Side-chain swaps in a minibinder against a Flavobacteriales porin

The target is a porin family protein from Flavobacteriales.

Target sequence: MKKLLLLIFTIIASSQVKAQFVKEKSINVSVGLGLSAPTDEFDVIGSGFYLQGEYVVDLKSWIDIRPYAGLILTKAEENKDQQGQANYRSTSNAFLIGGKARIKAPIPWISPYIETGIGASIGSFETVTPYTNIDKSGLILHIPFSLGLELGPKHNFDIAFTYYFHPSAKQFAGAAAFGISFPL

Starting minibinder: MKEIIIRYLRGQLKPQPRFMKAFIKKVGKKKGKPMTPDEEEELEEILEELAEIWLDIILAVISA

Here is the predicted structure of the unmutated complex.
């Protein structure tokens, strides 16, 4: 009798621990203006389109984990003063995949946050400045970082400035984006 | 522990104001309102202050 009760209690306790660790899940979809800039601070940019989907796993009121997939497409800024010798540009056309942690202040209606993580980009990158000449395609590492704000009574809207640091392409690719979250 | 996380986040914060400035410059130029160098410097200082405020808030959350 006592051994059976202890076994049942252990199973129930293990189930409660597992349930408490993973609280809530949701999906976020974000769209925005994509932007690519060189890390060497030369004043050239590319701009275009950004799209991201995130699978959101709430751990606590102040931290969640966000596996993500996204797309960034930028084109070089047209420079009418260039005469062929100064074709400086920063572009990225890539599929983005990785994982982020979001740390946020759980304030009603307005929640400032930071995100960081690690991931990879699959696509093409150009970074051409007086100091850098890179034309790279394939799979490369990126490190995301965001400053953002969750909005509304359910914190289901958000705005953010996100960059993806690409060391091997010497480029920051990223976006200013608006997102909406849907509970699962 | 916490010192390592704080140092990491401060390092990640440094490029953010410049990246945000690049976005704002692009929007202004597209609307026919390009910025002067003095306006760009002032904007970057404002964005640095905003980024530091964000980070300070988050560091308070981590320390709580």
């Amino acid at each position: 009798m006592k051994k059976l009760l202890l076994l049942i209690f252990t199973i129930i306790a293990s189930s409660q621990v597992k349930a408490q660790f993973v609280k809530e899940k949701s999906i976020n979809v974000s769209v925005g203006l994509g932007l690519s800039a060189p890390t060497d601070e030369f004043d050239v940019i590319g701009s275009g389109f950004y799209l991201q989907g995130e699978y959101v796993v709430d751990l606590k009121s102040w931290i969640d984990i966000r596996p993500y997939a996204g797309l960034i497409l930028t084109k070089a800024e047209e420079n009418k003063d260039q005469q062929g010798q100064a074709n400086y540009r920063s572009t990225s056309n890539a599929f983005l995949i990785g994982g982020k942690a979001r740390i946020k202040a759980p304030i009603p209606w307005i929640s400032p946050y930071i995100e960081t993580g690690i991931g990879a980009s699959i696509g093409s990158f150009e970074t051409v400045t007086p100091y850098t000449n890179i034309d790279k395609s394939g799979l490369i590492l990126h490190i995301p970082f965001s400053l953002g704000l969750e909005l509304g009574p359910k914190h289901n809207f958000d705005i953010a400035f996100t960059y993806y640091f690409h060391p091997s392409a010497k480029q920051f690719a990223g976006a200013a984006a608006f997102g909406i979250s849907f509970p699962l | 522990m916490k010192e390592i996380i704080i140092r990491y986040l401060r390092g990640q914060l440094k490029p953010q104001p410049r990246f945000m400035k690049a976005f704002i410059k692009k929007v202004g130029k597209k609307k026919g309102k390009p910025m002067t160098p003095d306006e760009e410097e002032e904007l970057e200082e404002i964005l640095e202050e905003l980024a530091e405020i964000w980070l300070d808030i988050i560091l308070a959350v981590i320390s709580a």

Every structure and binding effect described here is a computational prediction, not a measurement.

There is reason to expect that L to I at position 9, Q to F at position 12 and F to E at position 19 together make binding far weaker. The variant cannot be reliably placed on the target. In the binder's first helix, L9 is peripheral, Q12 hydrogen-bonds to target Y163, and F19 nestles among target L35, Y163 and F172. Burying a charge there is probably costly, and the starting design remains the incumbent.

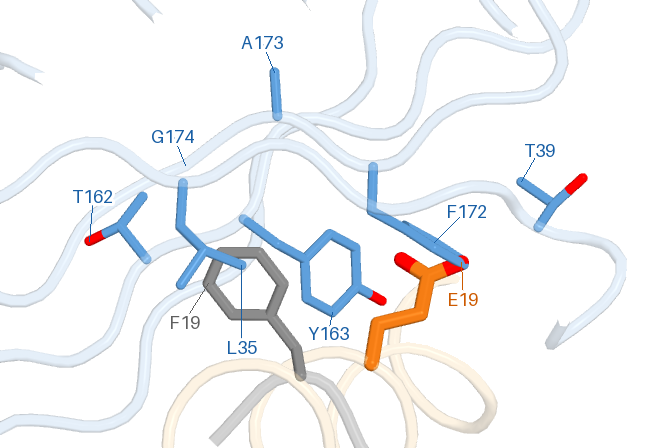
F to E at position 19, laid onto the earlier pose near target L35, Y163 and F172, with the old side chain gray, the new one orange and target residues blue. The close-ups each come from a single predicted structure, whose polar contacts are dashed; some don't hold up in repeat predictions, and the text doesn't count them.

Introduced into the incumbent, R to H at position 18 and W to N at position 54 produce a large predicted loss in binding. No trustworthy pose emerges. R18 normally hydrogen-bonds to the backbone of target P38. W54, in the second helix, covers target P112, L147 and L149 and hydrogen-bonds to the backbone of Y113 and G148. Asparagine seems too small and polar to replace it.

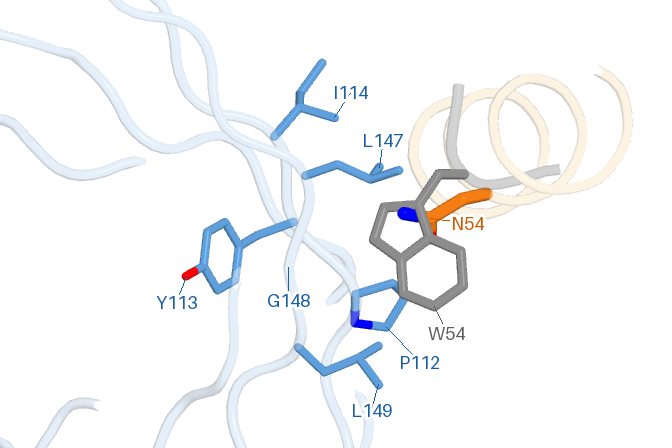
W to N at position 54, near target P112, Y113, L147 and G148.

Our model suggests that L to F at position 13, R to P at position 18 and F to M at position 19 greatly hinder recognition of the target. The pose is again uncertain. L13 ordinarily rests against target F145 and L147. Proline may distort the first helix, while methionine gives up the ring at 19.

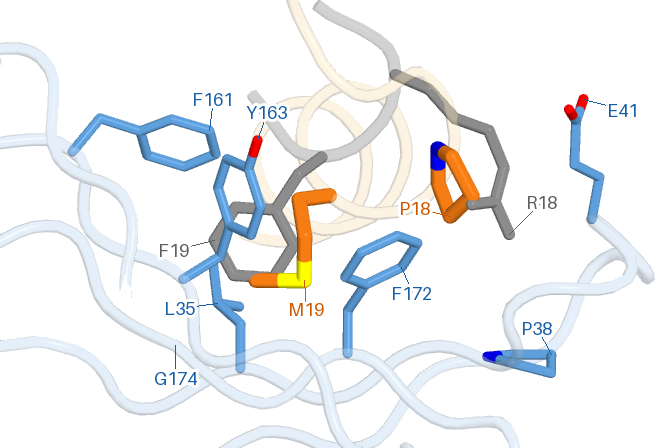
F to M at position 19 and R to P at position 18, near target L35, P38, E41 and F172.

What Q to E at position 16 and A to L at position 51 do to predicted binding is reduce it sharply. L51 reaches target L147 more fully than alanine does. E16, however, loses glutamine's contact with target F145 and its hydrogen bond to the F161 backbone. An acid likely suits these nonpolar surroundings poorly.

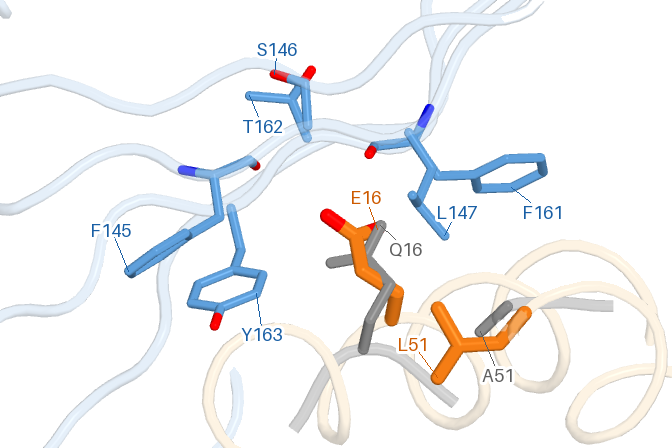
Q to E at position 16 and A to L at position 51, near target F145, L147 and F161.

With P to F at position 15 and W to V at position 54, the binder is predicted to bind much less avidly. F15 keeps proline's partners, target Y163 and F172. V54 touches target I114 and L147 but gives up P112, L149 and the backbone hydrogen bonds, making it the likelier cause.

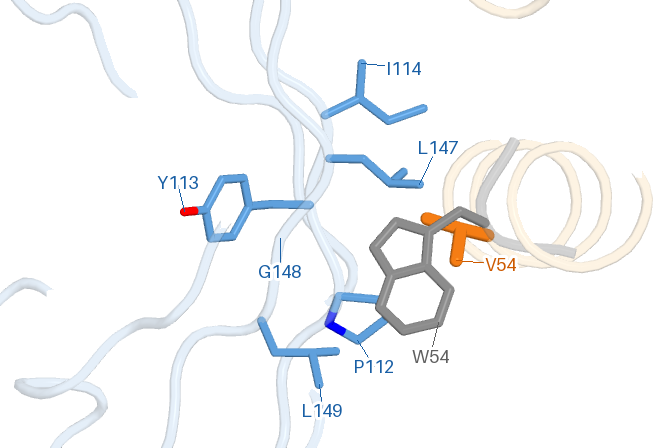
W to V at position 54, near target P112, I114, L147 and L149.

Here is the prediction for K to Y at position 26 and I to Y at position 58: binding is far down. The complex has no dependable pose. In the incumbent, K26 lies against target I45, while I58 fits among target I103, K104, Y113 and I114. A bulky ring may overfill either site.

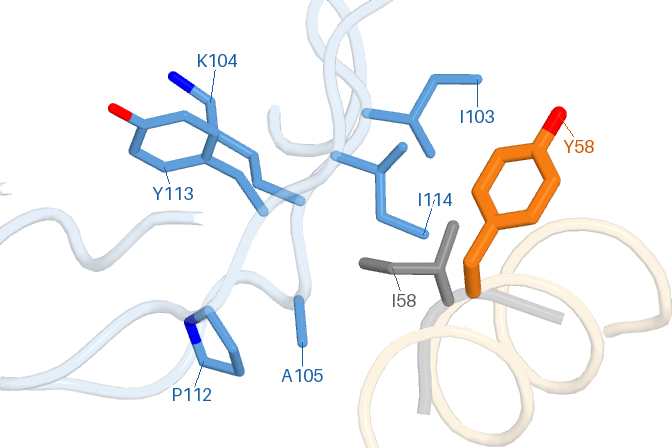
I to Y at position 58, near target I103, K104, Y113 and I114.

There is reason to expect that L to F at position 9 and Q to M at position 12 make binding neither stronger nor weaker. F9 settles against target I103, T116 and F145. M12 adds target I143 but loses the side-chain hydrogen bond to Y163. Better packing may simply offset that loss, and the incumbent stays.

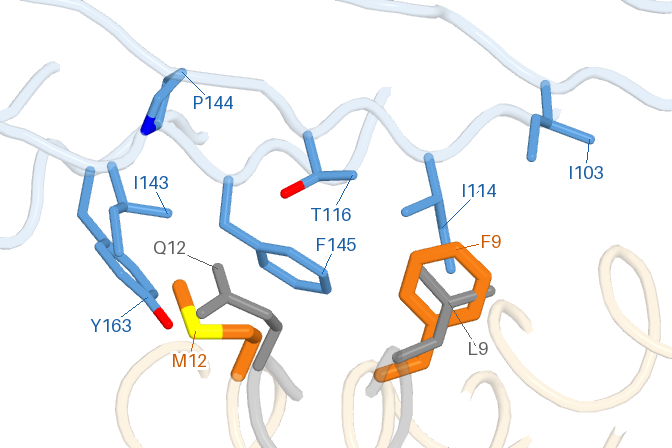
Q to M at position 12 and L to F at position 9, near target I103, I143, F145 and Y163.

Introduced together, R to K at position 18, F to H at position 23 and A to M at position 51 produce a steep loss in modelled binding. K18 trades its hydrogen bond to target P38 for a salt bridge with E41, and M51 meets target L147. H23 adds hydrogen bonds to the backbone of target L33 and A176, but these may not repay burying a polar ring where phenylalanine lies against L33, L35 and F161.

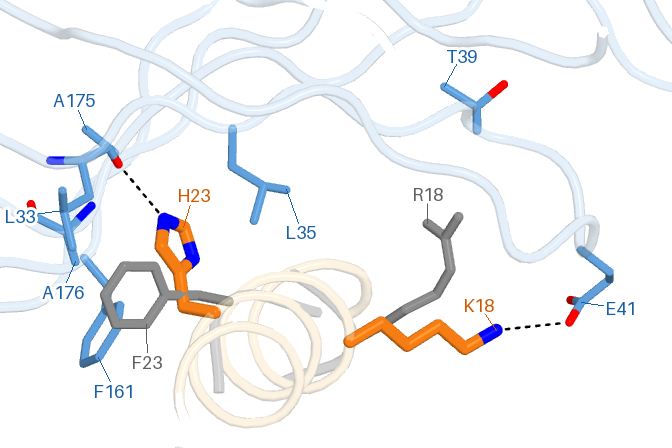
F to H at position 23 and R to K at position 18, near target L33, E41, F161 and A176.

Our model suggests that P to Y at position 15, W to Y at position 54 and V to I at position 61 hinder recognition. Positions 15 and 61 keep their partners. Y54 retains the hydrogen bond to target G148 but loses the one to Y113, along with the L149 contact. Tyrosine appears to be only a partial substitute for tryptophan.

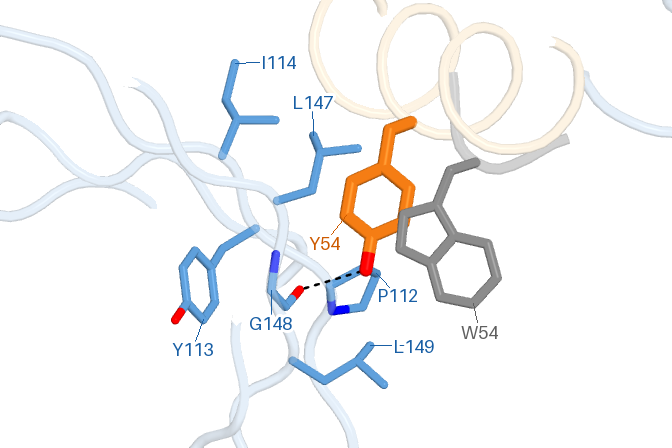
W to Y at position 54, near target Y113, G148 and L149.

What W to F at position 54 and I to A at position 62 are predicted to do to binding is reduce it greatly. F54 keeps only target P112 and L149, and its ring cannot donate a conventional hydrogen bond. Binder A62 leaves target I103 and touches target W62 instead. Both swaps plausibly remove useful nonpolar surface.

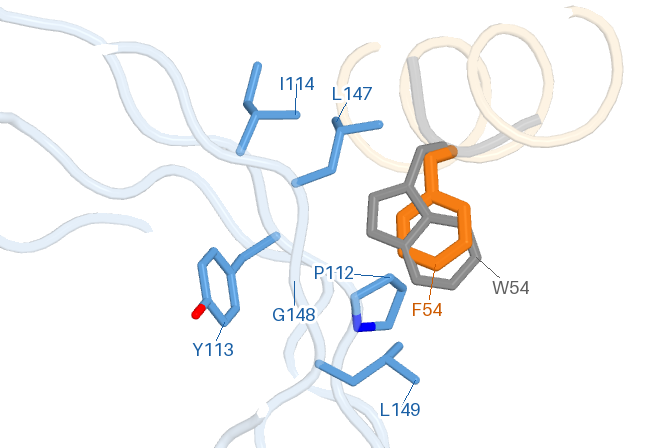
W to F at position 54, near target P112, G148 and L149.

With Q to M at position 16, K to L at position 26 and V to I at position 61, the binder is expected to bind more avidly. M16 gives up a hydrogen bond but fits against target F145, S146, L147, F161 and Y163, a largely nonpolar patch that should suit methionine. L26 touches target I45 and E77, and binder K30 takes over the E77 salt bridge from K29. I61 keeps target W62 and A105. No swap can be credited alone, and all three pass into the new incumbent.

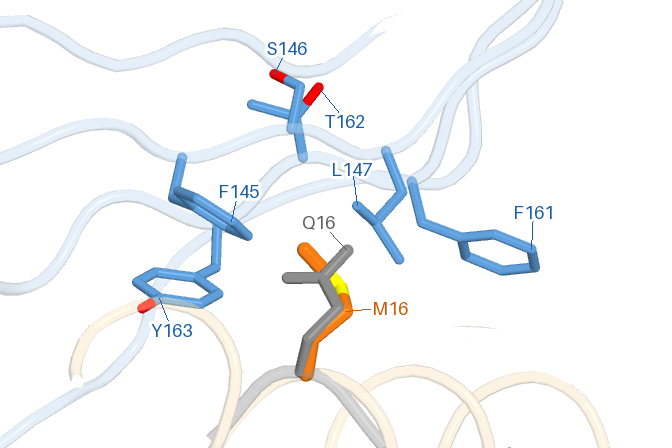
Q to M at position 16, near target F145, L147, F161 and Y163.

Here is the computed call for L to M at position 26 and K to Y at position 29: binding is flat. M26 keeps target I45 and exchanges E77 for S47. Y29 only grazes target E78, whose backbone the lysine hydrogen-bonds to. This end of the first helix seems to allow some variation, and the incumbent stands.

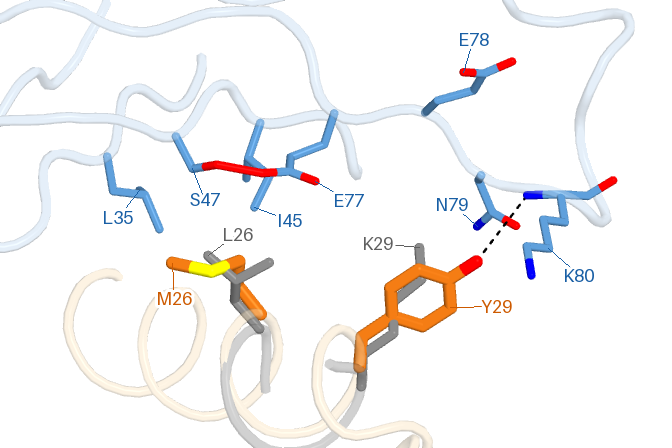
L to M at position 26 and K to Y at position 29, near target I45, S47, E77 and E78.

There is reason to expect that L to M at position 9 and F to Y at position 23 make binding much weaker. M9 only brushes target I114, which leucine contacts in the incumbent. Y23 keeps most of phenylalanine's partners but loses target A175. These small shifts hardly explain the drop, though burying a hydroxyl may contribute.

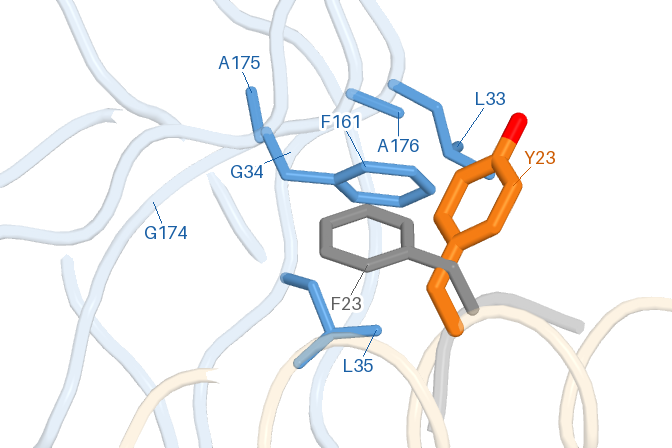
F to Y at position 23, near target L33, L35, F161 and A175.

Introduced into the incumbent, L to F at position 26 and I to R at position 58 produce a large computed loss in binding. F26 leaves target I45 and E77 for L33 and S47. R58 hydrogen-bonds to the backbone of target P112 but loses I103. It also brings a positive charge into a mostly nonpolar site, which probably costs more than the bond returns.

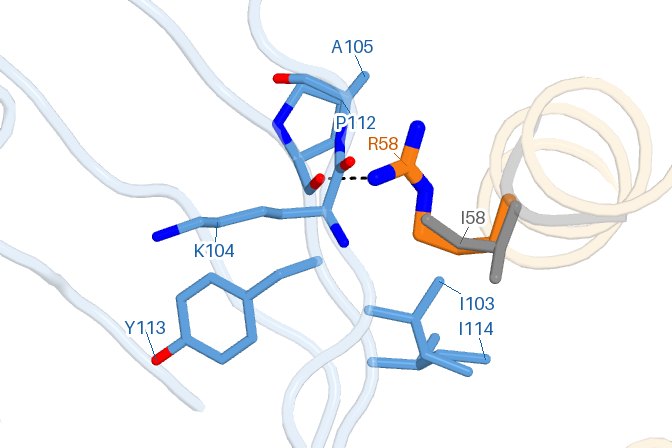
I to R at position 58, near target I103, K104, P112 and I114.

Our model suggests that I to L at position 62 and A to Q at position 64 enhance recognition. L62 rests against target I103 just as isoleucine does, and position 64, at the binder's tail, makes no lasting contact before or after. The contacts do not explain the gain, though leucine generally favors a helix more than isoleucine. Both swaps join the incumbent.

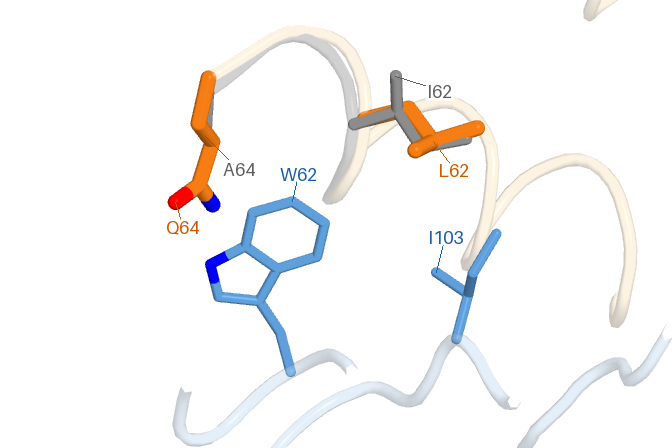
I to L at position 62 and A to Q at position 64, with target W62 and I103.

What F to N at position 19, K to V at position 30 and I to L at position 57 do to predicted binding is cut it severely. No convincing pose is found. I57 is marginal to the interface, but valine cannot keep K30's salt bridge with target E77, and asparagine presumably cannot fill the space of the F19 ring.

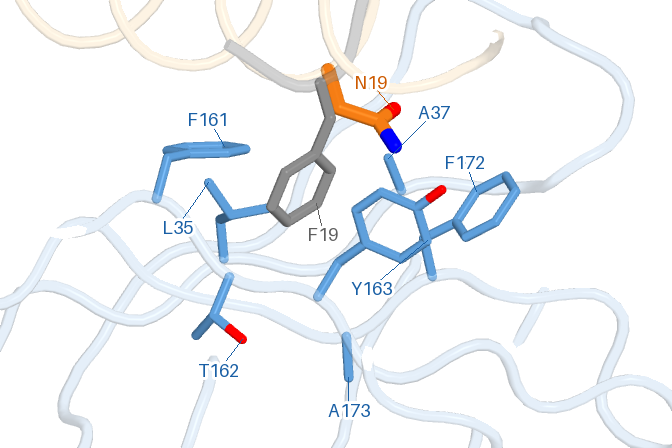
F to N at position 19, near target L35, Y163 and F172.

With Q to R at position 12, L to F at position 13 and L to D at position 26, the binder is predicted to bind less avidly. R12 loses the side-chain hydrogen bond to target Y163. F13 shifts from target L147 toward I114 and S146, and binder Y8 loses its hold on target T116. D26 sits near target E77, where like charges probably repel.

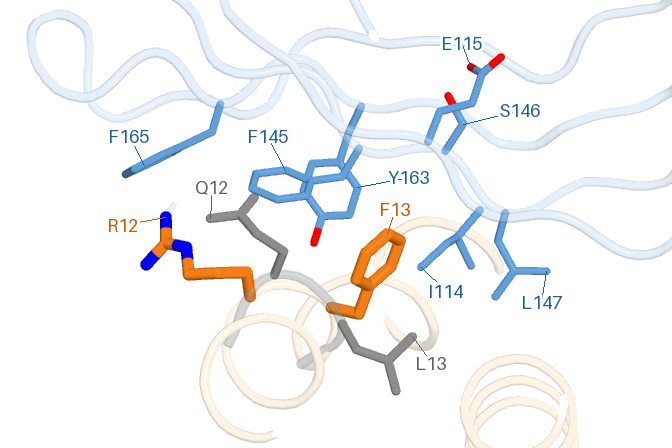
L to F at position 13 and Q to R at position 12, near target I114, F145, L147 and Y163.

Here is the forecast for P to H at position 15 and R to Q at position 18: predicted binding is down. H15 keeps target Y163 and F172. Q18 touches target F42 but loses arginine's contact with E41 and its hydrogen bond to the P38 backbone, perhaps because it is shorter and uncharged.

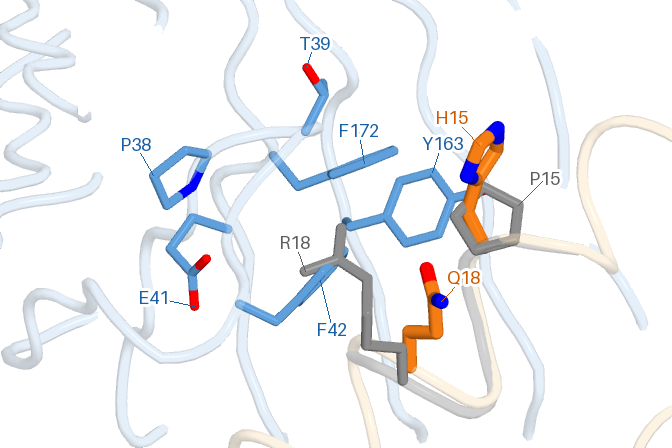
P to H at position 15 and R to Q at position 18, near target P38, E41, F42 and F172.

The best design overall carries M16, L26, I61, L62 and Q64. It is predicted to bind far better than the starting design, with a confidently modelled interface.

Final sequence: MKEIIIRYLRGQLKPMPRFMKAFIKLVGKKKGKPMTPDEEEELEEILEELAEIWLDIILAILSQ

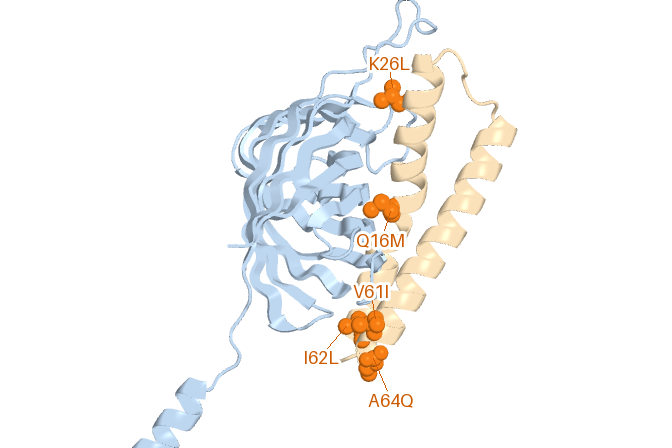
The final complex, with the target pale blue, the binder pale orange and the side chains that differ from the start as orange spheres.

The predictions favor a binder that covers this target's nonpolar strands with closely fitting hydrophobic side chains. In the first helix, that means methionine at 16 against target F145, L147 and F161, and phenylalanines at 19 and 23 on either side of target L35. In the second, it means tryptophan at 54, combining broad packing with backbone hydrogen bonds, and aliphatic residues at 58, 61 and 62 along target I103, A105 and W62. Leucine or methionine suits position 26.

Around this core, the favored design keeps P15 against target F172 and polar links from Y8 to target T116, Q12 to Y163, R18 to P38, K25 to D43 and K30 to E77. The predictions argue against smaller residues at 54, charged or polar groups at 19, 23 and 58, and acids at 16 or 26, even when a swap adds a hydrogen bond. Because every variant combines swaps, these single-position preferences remain inferences.